Scientist: The target is a universal stress protein from Lapidilactobacillus.

Target sequence: MAIVASKGVYFKKVLVGVDGSEYSAVAFDYAVHYAQEQHLGLTIVSVWDEDALNVYQDLDDNYVQTQHRALEISMEEYRHAAEDRGVQQVATLIVDGQPGPAIVKEVIPQVKPDLLIIGAKSKKEADMTQIGSEAAYMVKHSPISVLVIR

Starting binder sequence: MSERERIRERLRELRDELERMGEMDMLAAMLNAIRDPEIFAVIGPPPGATPPGAPRSREEVVEMIRELLERDEEDAALFAQVVEAYVEGRR

Backbone model:
Amino acid sequence: MAIVASKGVYFKKVLVGVDGSEYSAVAFDYAVHYAQEQHLGLTIVSVWDEDALNVYQDLDDNYVQTQHRALEISMEEYRHAAEDRGVQQVATLIVDGQPGPAIVKEVIPQVKPDLLIIGAKSKKEADMTQIGSEAAYMVKHSPISVLVIR
Amino acid sequence: MSERERIRERLRELRDELERMGEMDMLAAMLNAIRDPEIFAVIGPPPGATPPGAPRSREEVVEMIRELLERDEEDAALFAQVVEAYVEGRR
């Protein structure tokens, strides 16, 4: 137990952001392990950014709807995986918007977690030494503790 | 000037800024957390007591920064970016 490695109880509810990337998968794995070991509730959130998907609608009338259903299915898979690993209070949430702002301005006030867990690296941003822009936003603006996993 | 020296100088500047903000306990918690190879950074200490093993003095903070730079220059650069984002958000 590194950051909050005290025998006292510091956190009661963990929020983890997932976006289907390998980087969010590492954060999810850590969050499940951490929540199980520390006996914490876990909420798993993904942000639906429909604007990022609209470019494909001209090619497939149902593309956006199919992607949203796939996200719903993957969120249920995340929940079951966490439950199978021993986390006793697991919730999932899909919210619309941009990842950083949606989590900081809408999800955190609603869910009221006291720890946010997110992935640190984004190969999509082409530089191994750079934190992702959404992660930087959440570190900058989060009203609660943020754990960034590598 | 090497990239390692640039990162060291940036971390020194951020340490000084956090000290002026009264946030040295936060920096100490961040440095202690990244001793875990899976943790990249933490923002915001938990309510309550200082975590065990956290640096308790300015000299210990300086030594932990040196250890981070020697261990992994890439991690040190990313750590500096997280601390910078924290500082910018709280100015």
């Amino acid at each position: 137990m590194a950051i909050v490695a005290s025998k006292g109880v510091y956190f009661k509810k963990v929020l983890v952001g997932v976006d289907g990337s390998e980087y969010s998968a590492v954060a999810f794995d850590y969050a499940v392990h951490y929540a199980q070991e520390q006996h914490l509730g876990l909420t798993i959130v993904s942000v639906w950014d429909e604007d990022a998907l609209n470019v494909y609608q001209d090619l497939d009338d149902n593309y956006v709807q199919t992607q949203h259903r796939a996200l719903e299915i993957s969120m249920e898979e995340y929940r079951h995986a966490a439950e199978d690993r021993g986390v006793q209070q697991v919730a999932t949430l899909i919210v619309d918007g941009q990842p950083g702002p949606a989590i900081v301005k809408e999800v955190i006030p609603q869910v009221k977690p006291d720890l946010l867990i997110i992935g640190a690296k984004s190969k999509k941003e082409a530089d191994m030494t750079q934190i992702g822009s959404e992660a930087a936003y959440m570190v900058k603006h989060s009203p609660i503790s943020v754990l960034v996993i590598r | 000037m090497s990239e390692r020296e640039r990162i060291r100088e940036r971390l020194r500047e951020l340490r000084d800024e956090l000290e002026r903000m009264g946030e040295m306990d936060m920096l100490a918690a961040m440095l202690n957390a990244i001793r875990d190879p899976e943790i990249f950074a933490v923002i915001g200490p938990p309510p309550g007591a200082t975590p065990p093993g956290a640096p308790r003095s300015r000299e210990e903070v300086v030594e932990m920064i040196r250890e981070l730079l020697e261990r992994d220059e890439e991690d040190a650069a990313l750590f500096a970016q997280v601390v910078e984002a924290y500082v910018e958000g709280r100015r």

All structures and outcomes here are computed predictions, untested by experiment.

Is the interaction likely to be reinforced by the binder edits Pro52Gly/Glu74Gln/Glu88Leu?

Colleague: No, likely undermined, so the starting design remains the current lead. There, Glu74 rests against target Thr129 and Glu88 against target Lys140, while Pro52 has no steady contact. The variant cannot be placed reliably, and no single edit can be blamed.

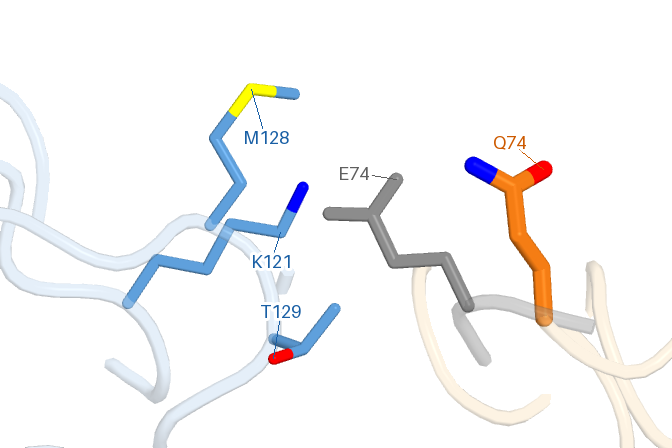
Glu74Gln overlaid on the earlier pose near target Lys121, Met128 and Thr129, with old side chains gray, new ones orange and target residues blue. Throughout, dashed lines are the polar contacts of just the one model drawn; only those that persist from model to model count as bonds in the text.

Scientist: True or false: Val42Met is predicted to bind less tightly than the current lead.

Colleague: True, so it is dropped. Val42, on the binder's strand, sits against target Leu147. With methionine the placement becomes uncertain, leaving no contacts to explain why.

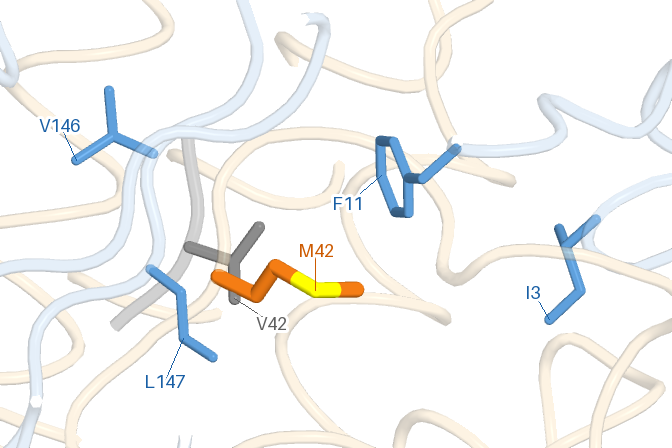
Val42Met near target Ile3, Phe11, Val146 and Leu147.

Scientist: Does Arg90Trp raise, lower or preserve predicted binding?

Colleague: It lowers it, and arginine stays. Arg90, in the binder's fourth helix, hydrogen-bonds to the backbone of target Val139, Lys140 and Ser142. The variant finds no convincing pose, perhaps because tryptophan cannot match arginine's reach and spread of hydrogen-bond donors.

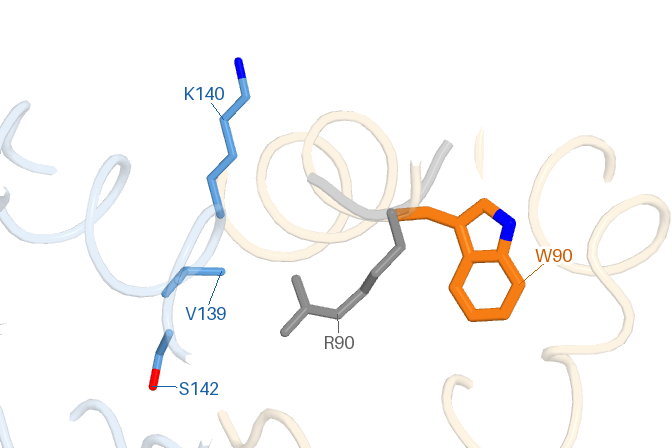
Arg90Trp beside target Val139, Lys140 and Ser142.

Scientist: Is Ala85Trp likely to strengthen the interaction?

Colleague: No, likely left as is, so it isn't kept. Ala85, in that same helix, touches target Val139, and tryptophan also reaches Ala136 and Lys140. But the binder shifts, gaining contacts with target Gln130 and Ile131 while losing packing on Thr129 and a hydrogen bond to Ile131. Gains and losses may cancel.

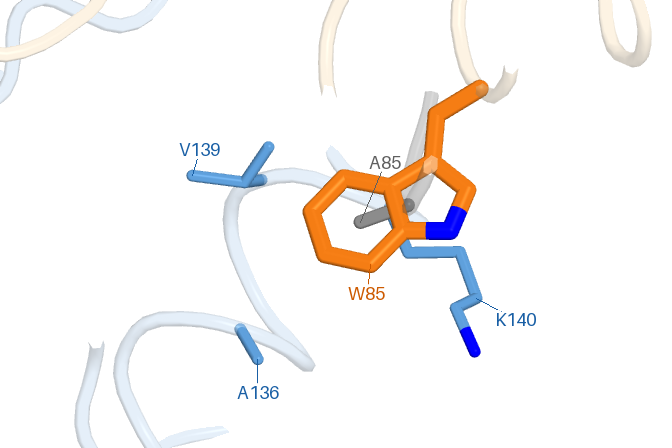
Ala85Trp beside target Ala136, Val139 and Lys140.

Scientist: True or false: Arg12Glu/Glu38Ser/Leu78Ile should bind less tightly.

Colleague: False; it is predicted to bind more tightly and becomes the current lead. Loop residue 38 still touches target Tyr30 and now forms a backbone hydrogen bond with target Arg150, possibly extending the strand pairing. Ile78 retains leucine's contacts with target Thr129 and Gln130, position 12 has no steady contact, and Val42 loses its packing on target Leu147. The credit belongs to the set.

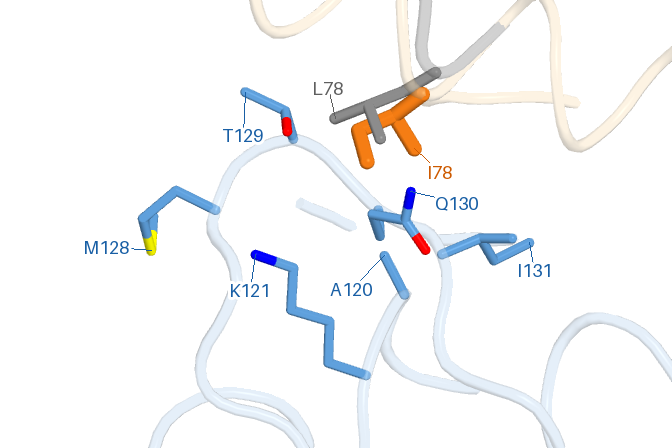
Leu78Ile near target Thr129, Gln130 and Ile131.

Scientist: Does Ser38Glu/Phe40Leu/Pro46Glu raise, lower or preserve predicted binding?

Colleague: It lowers it sharply and is discarded. In the current lead, Ser38 bonds to target Arg150, Phe40 lies against target Ala120, Val148 and Arg150, and Pro46 grazes target Ser145. The variant has no dependable pose. Reversing the Ser38 edit may matter, but it isn't isolated.

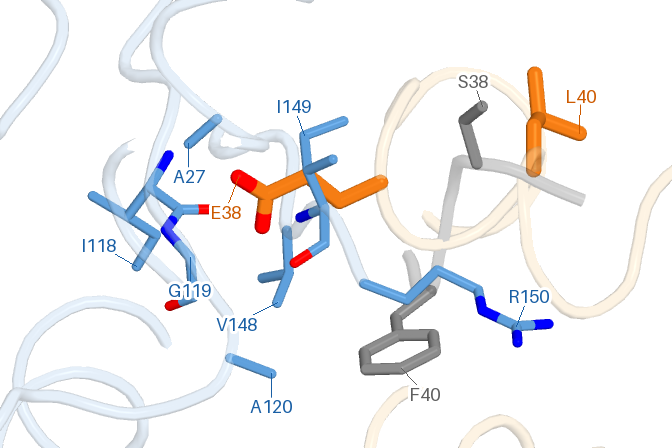
Phe40Leu and Ser38Glu overlaid on the earlier pose near target Ala120, Val148 and Arg150.

Scientist: Is the interaction likely to be reinforced by Ala49Leu/Glu74Trp/Tyr86Asp?

Colleague: No, likely badly undermined, so the current lead stands. Before the edits, Glu74 meets target Met128 and Thr129, Tyr86 brushes target Val139, and Ala49 has no lasting contact. Afterward the pose is unreliable. Bulk at 74 or charge near that hydrophobic valine could be responsible.

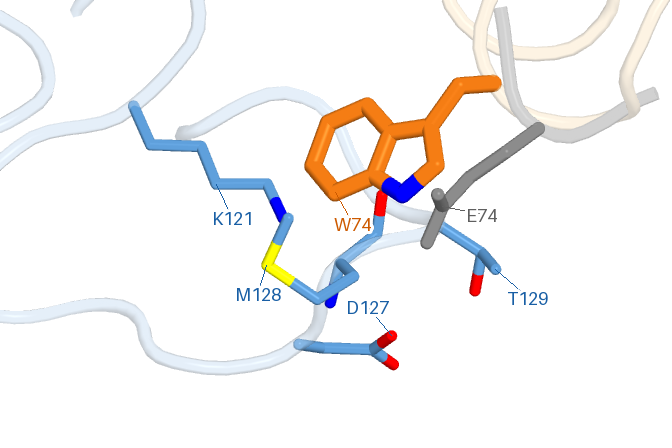
Glu74Trp overlaid on the earlier pose near target Lys121, Met128 and Thr129.

Scientist: True or false: Ile34Ala is expected to bind less tightly.

Colleague: False; predicted binding is tighter, making this the current lead. Neither residue at this position in the second helix steadily touches the target, and binder Val82 even loses contact with target Ile131. The contacts don't explain the gain.

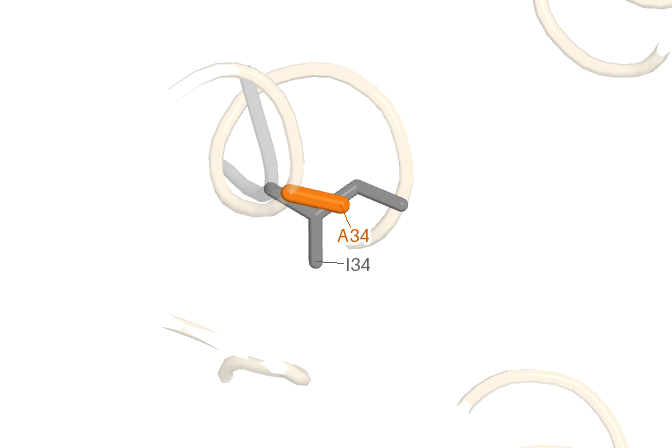
Ile34Ala, with no target residue close enough to draw.

Scientist: Does Ala85His raise, lower or preserve predicted binding?

Colleague: It preserves it, and alanine stays. Both side chains rest on target Ala136 and Val139. As with tryptophan, a ring seems to fit here without adding any benefit.

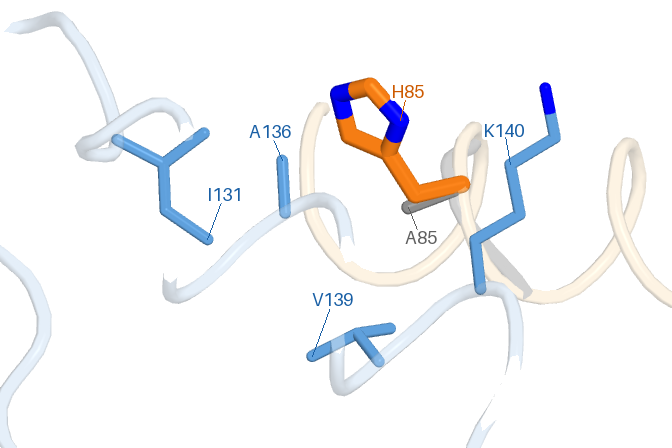
Ala85His near target Ile131, Ala136, Val139 and Lys140.

Scientist: Is Gln81Thr/Ala85Asp/Arg90Leu likely to reinforce the interaction?

Colleague: No, likely weakened severely, with no trustworthy pose, so it is dropped. Gln81 hydrogen-bonds to the backbone of target Thr129 and Ile131, which the shorter threonine may not reach. Leucine cannot make Arg90's side-chain hydrogen bonds, and aspartate puts charge where Ala85 meets hydrophobic target residues. Any of these could contribute.

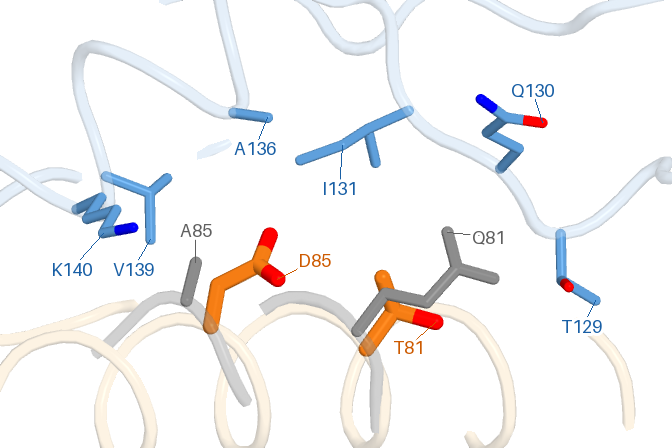
Gln81Thr and Ala85Asp near target Thr129, Ile131, Ala136 and Val139.

Scientist: True or false: Pro46Lys/Glu74Asp/Ile78Ser should bind less tightly.

Colleague: True, it is predicted to be weaker and isn't kept. Lys46 only skims target Asp114, where proline has no steady contact. Asp74 loses glutamate's contact with target Thr129. Ser78 swaps isoleucine's packing on that threonine for a hydrogen bond to its backbone, while Gln81 loses its own bond there. The shorter side chains may cover this target loop less well.

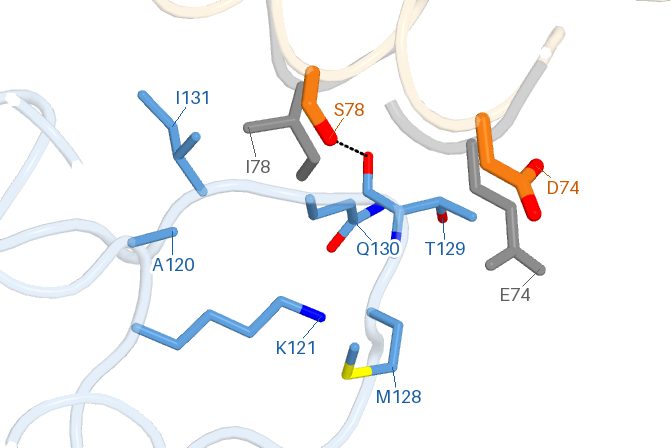
Ile78Ser and Glu74Asp near target Thr129, Gln130 and Ile131.

Scientist: On the current lead, does Val42Met raise, lower or preserve predicted binding?

Colleague: It raises it, and this becomes the current lead. Valine here only grazes target Val146 and Leu147, whereas the longer, flexible methionine reaches a hydrophobic patch of target Val4, Phe11, Leu115 and Leu147. Binder Ile78 also gains contact with target Ile131. The same edit hurts the starting design, so its value apparently depends on the edits kept since.

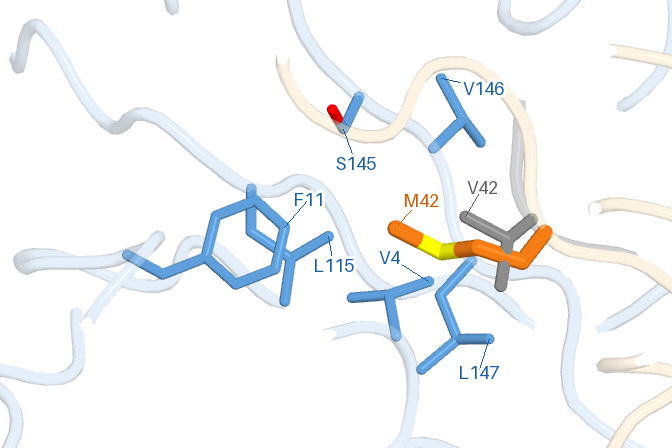
Val42Met among target Val4, Phe11, Leu115 and Leu147.

Scientist: Is the interaction likely to be reinforced by Phe40Leu/Thr50Val/Ile78Leu?

Colleague: Yes, likely reinforced, and it takes over as the current lead. Leu40 keeps the packing and backbone pairing with target Val148 but gives up phenylalanine's contacts with Ala120, Ile149 and Arg150. Position 78 still meets target Gln130 and Ile131, and position 50 has no steady contact. Binder Val82 regains target Ile131, while Ile39 loses target Ile3. The contacts don't clearly explain the gain, but Phe40Leu, earlier part of a much weaker set, is evidently tolerated here.

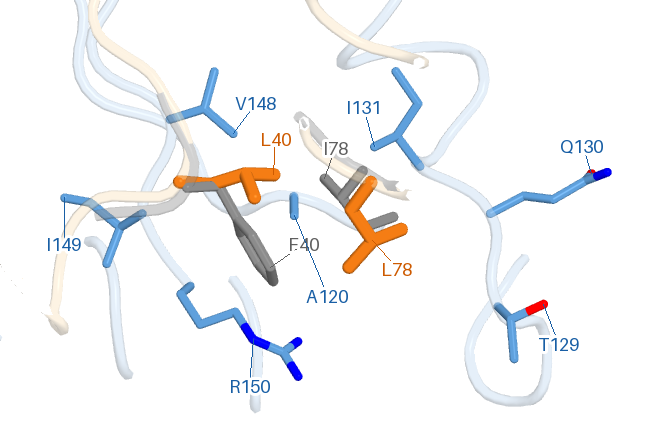
Phe40Leu and Ile78Leu near target Gln130, Ile131, Val148 and Arg150.

Scientist: True or false: Pro45Leu/Ala85Tyr/Arg90Lys is predicted to bind less tightly.

Colleague: True, by a wide margin, so it is discarded. The binder adopts a different pose, with Tyr85 hydrogen-bonding to target Glu77 rather than resting on Ala136 and Val139. Leu45 loses proline's faint touch on target Ser145, and Lys90 loses arginine's bonds to the backbone of target Val139 and Lys140. Positive charge alone may not be enough at 90, though the edits aren't separated.

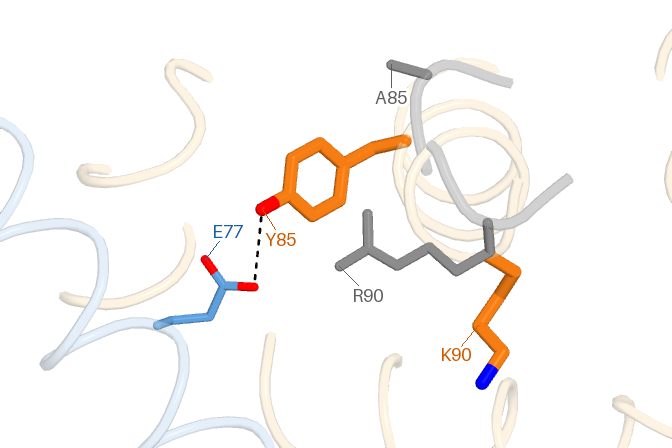
Ala85Tyr and Arg90Lys with target Glu77, the old binder overlaid on the new pose.

Scientist: Does Leu78Arg raise, lower or preserve predicted binding?

Colleague: It lowers it greatly, and leucine stays. Leu78 nestles against target Gln130 and Ile131, while the variant cannot be placed with confidence. A long, charged side chain probably suits this partly hydrophobic spot poorly, especially with target Arg150 nearby.

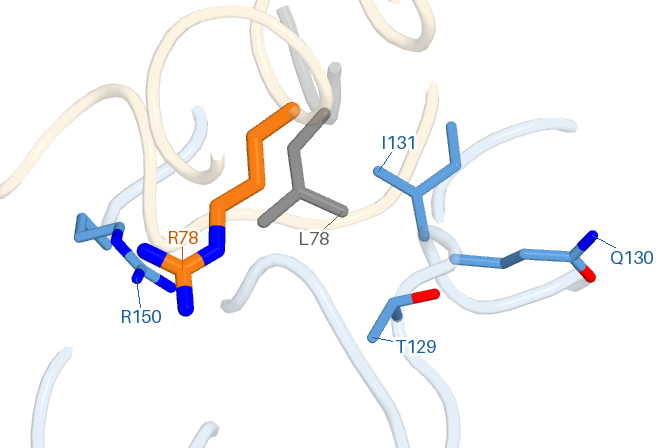
Leu78Arg overlaid on the earlier pose near target Gln130, Ile131 and Arg150.

Scientist: Is Gly48Thr/Asp75Glu/Gly89Asp likely to reinforce the interaction?

Colleague: No, likely undermined substantially, so the current lead stands. Thr48 adds a hydrogen bond to the backbone of target Gly8, Glu75 keeps aspartate's salt bridge with target Arg150, and Asp89 turns a faint contact with target Lys140 into a salt bridge. Binder Asp36 also gains a hydrogen bond to target Arg150. Yet Met42 loses target Leu115, and Arg90 its bond to target Val139. Those losses, or strain from replacing glycines, may outweigh the additions.

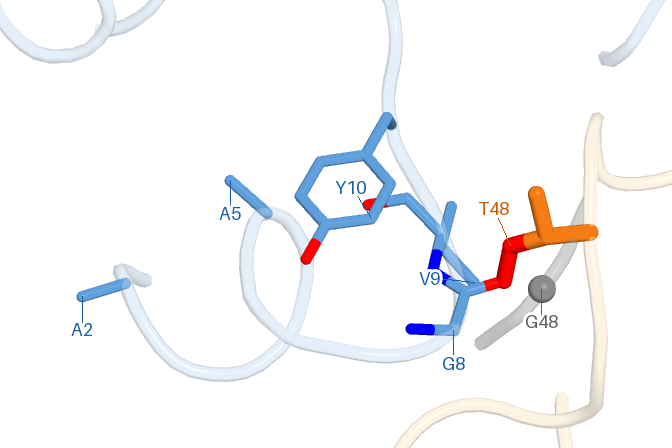
Gly48Thr near target Gly8, Val9 and Tyr10.

Scientist: Which design comes out best overall?

Colleague: The current lead, which carries Arg12Glu/Ile34Ala/Glu38Ser/Phe40Leu/Val42Met/Thr50Val. It has a confidently modelled interface and is predicted to bind far better than the starting design.

Its sequence is: MSERERIRERLEELRDELERMGEMDMLAAMLNAARDPSILAMIGPPPGAVPPGAPRSREEVVEMIRELLERDEEDAALFAQVVEAYVEGRR

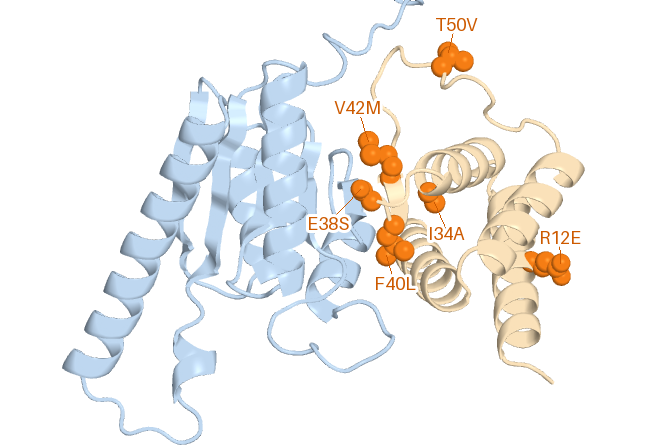
The final complex, with the target pale blue, the binder pale orange and side chains that differ from the start as orange spheres.

Scientist: What does this target want from a binder?

Colleague: The predictions favor a strand and a helix working together. Binder residues 38 to 43 pair through their backbone with target Val146, Val148 and Arg150. They do best with serine at 38 and hydrophobic side chains at 39, 40, 42 and 43, including, in this background, a methionine at 42 that reaches target Phe11, Leu115 and Leu147.

Along the helix, they favor Asp75 opposite target Arg150, hydrophobic residues at 78 and 82 against target Ile131, and Glu88 beside target Lys140. Gln81 and Arg90 supply long polar side chains that bond to the target's backbone. Alanine suffices at 85.

They argue against arginine at 78 and against replacing Arg90. More tentatively, since these edits come in sets, they disfavor shortening side chains at 74, 78 and 81, putting an acid at 85, or adding polar contacts at the expense of existing packing and backbone bonds.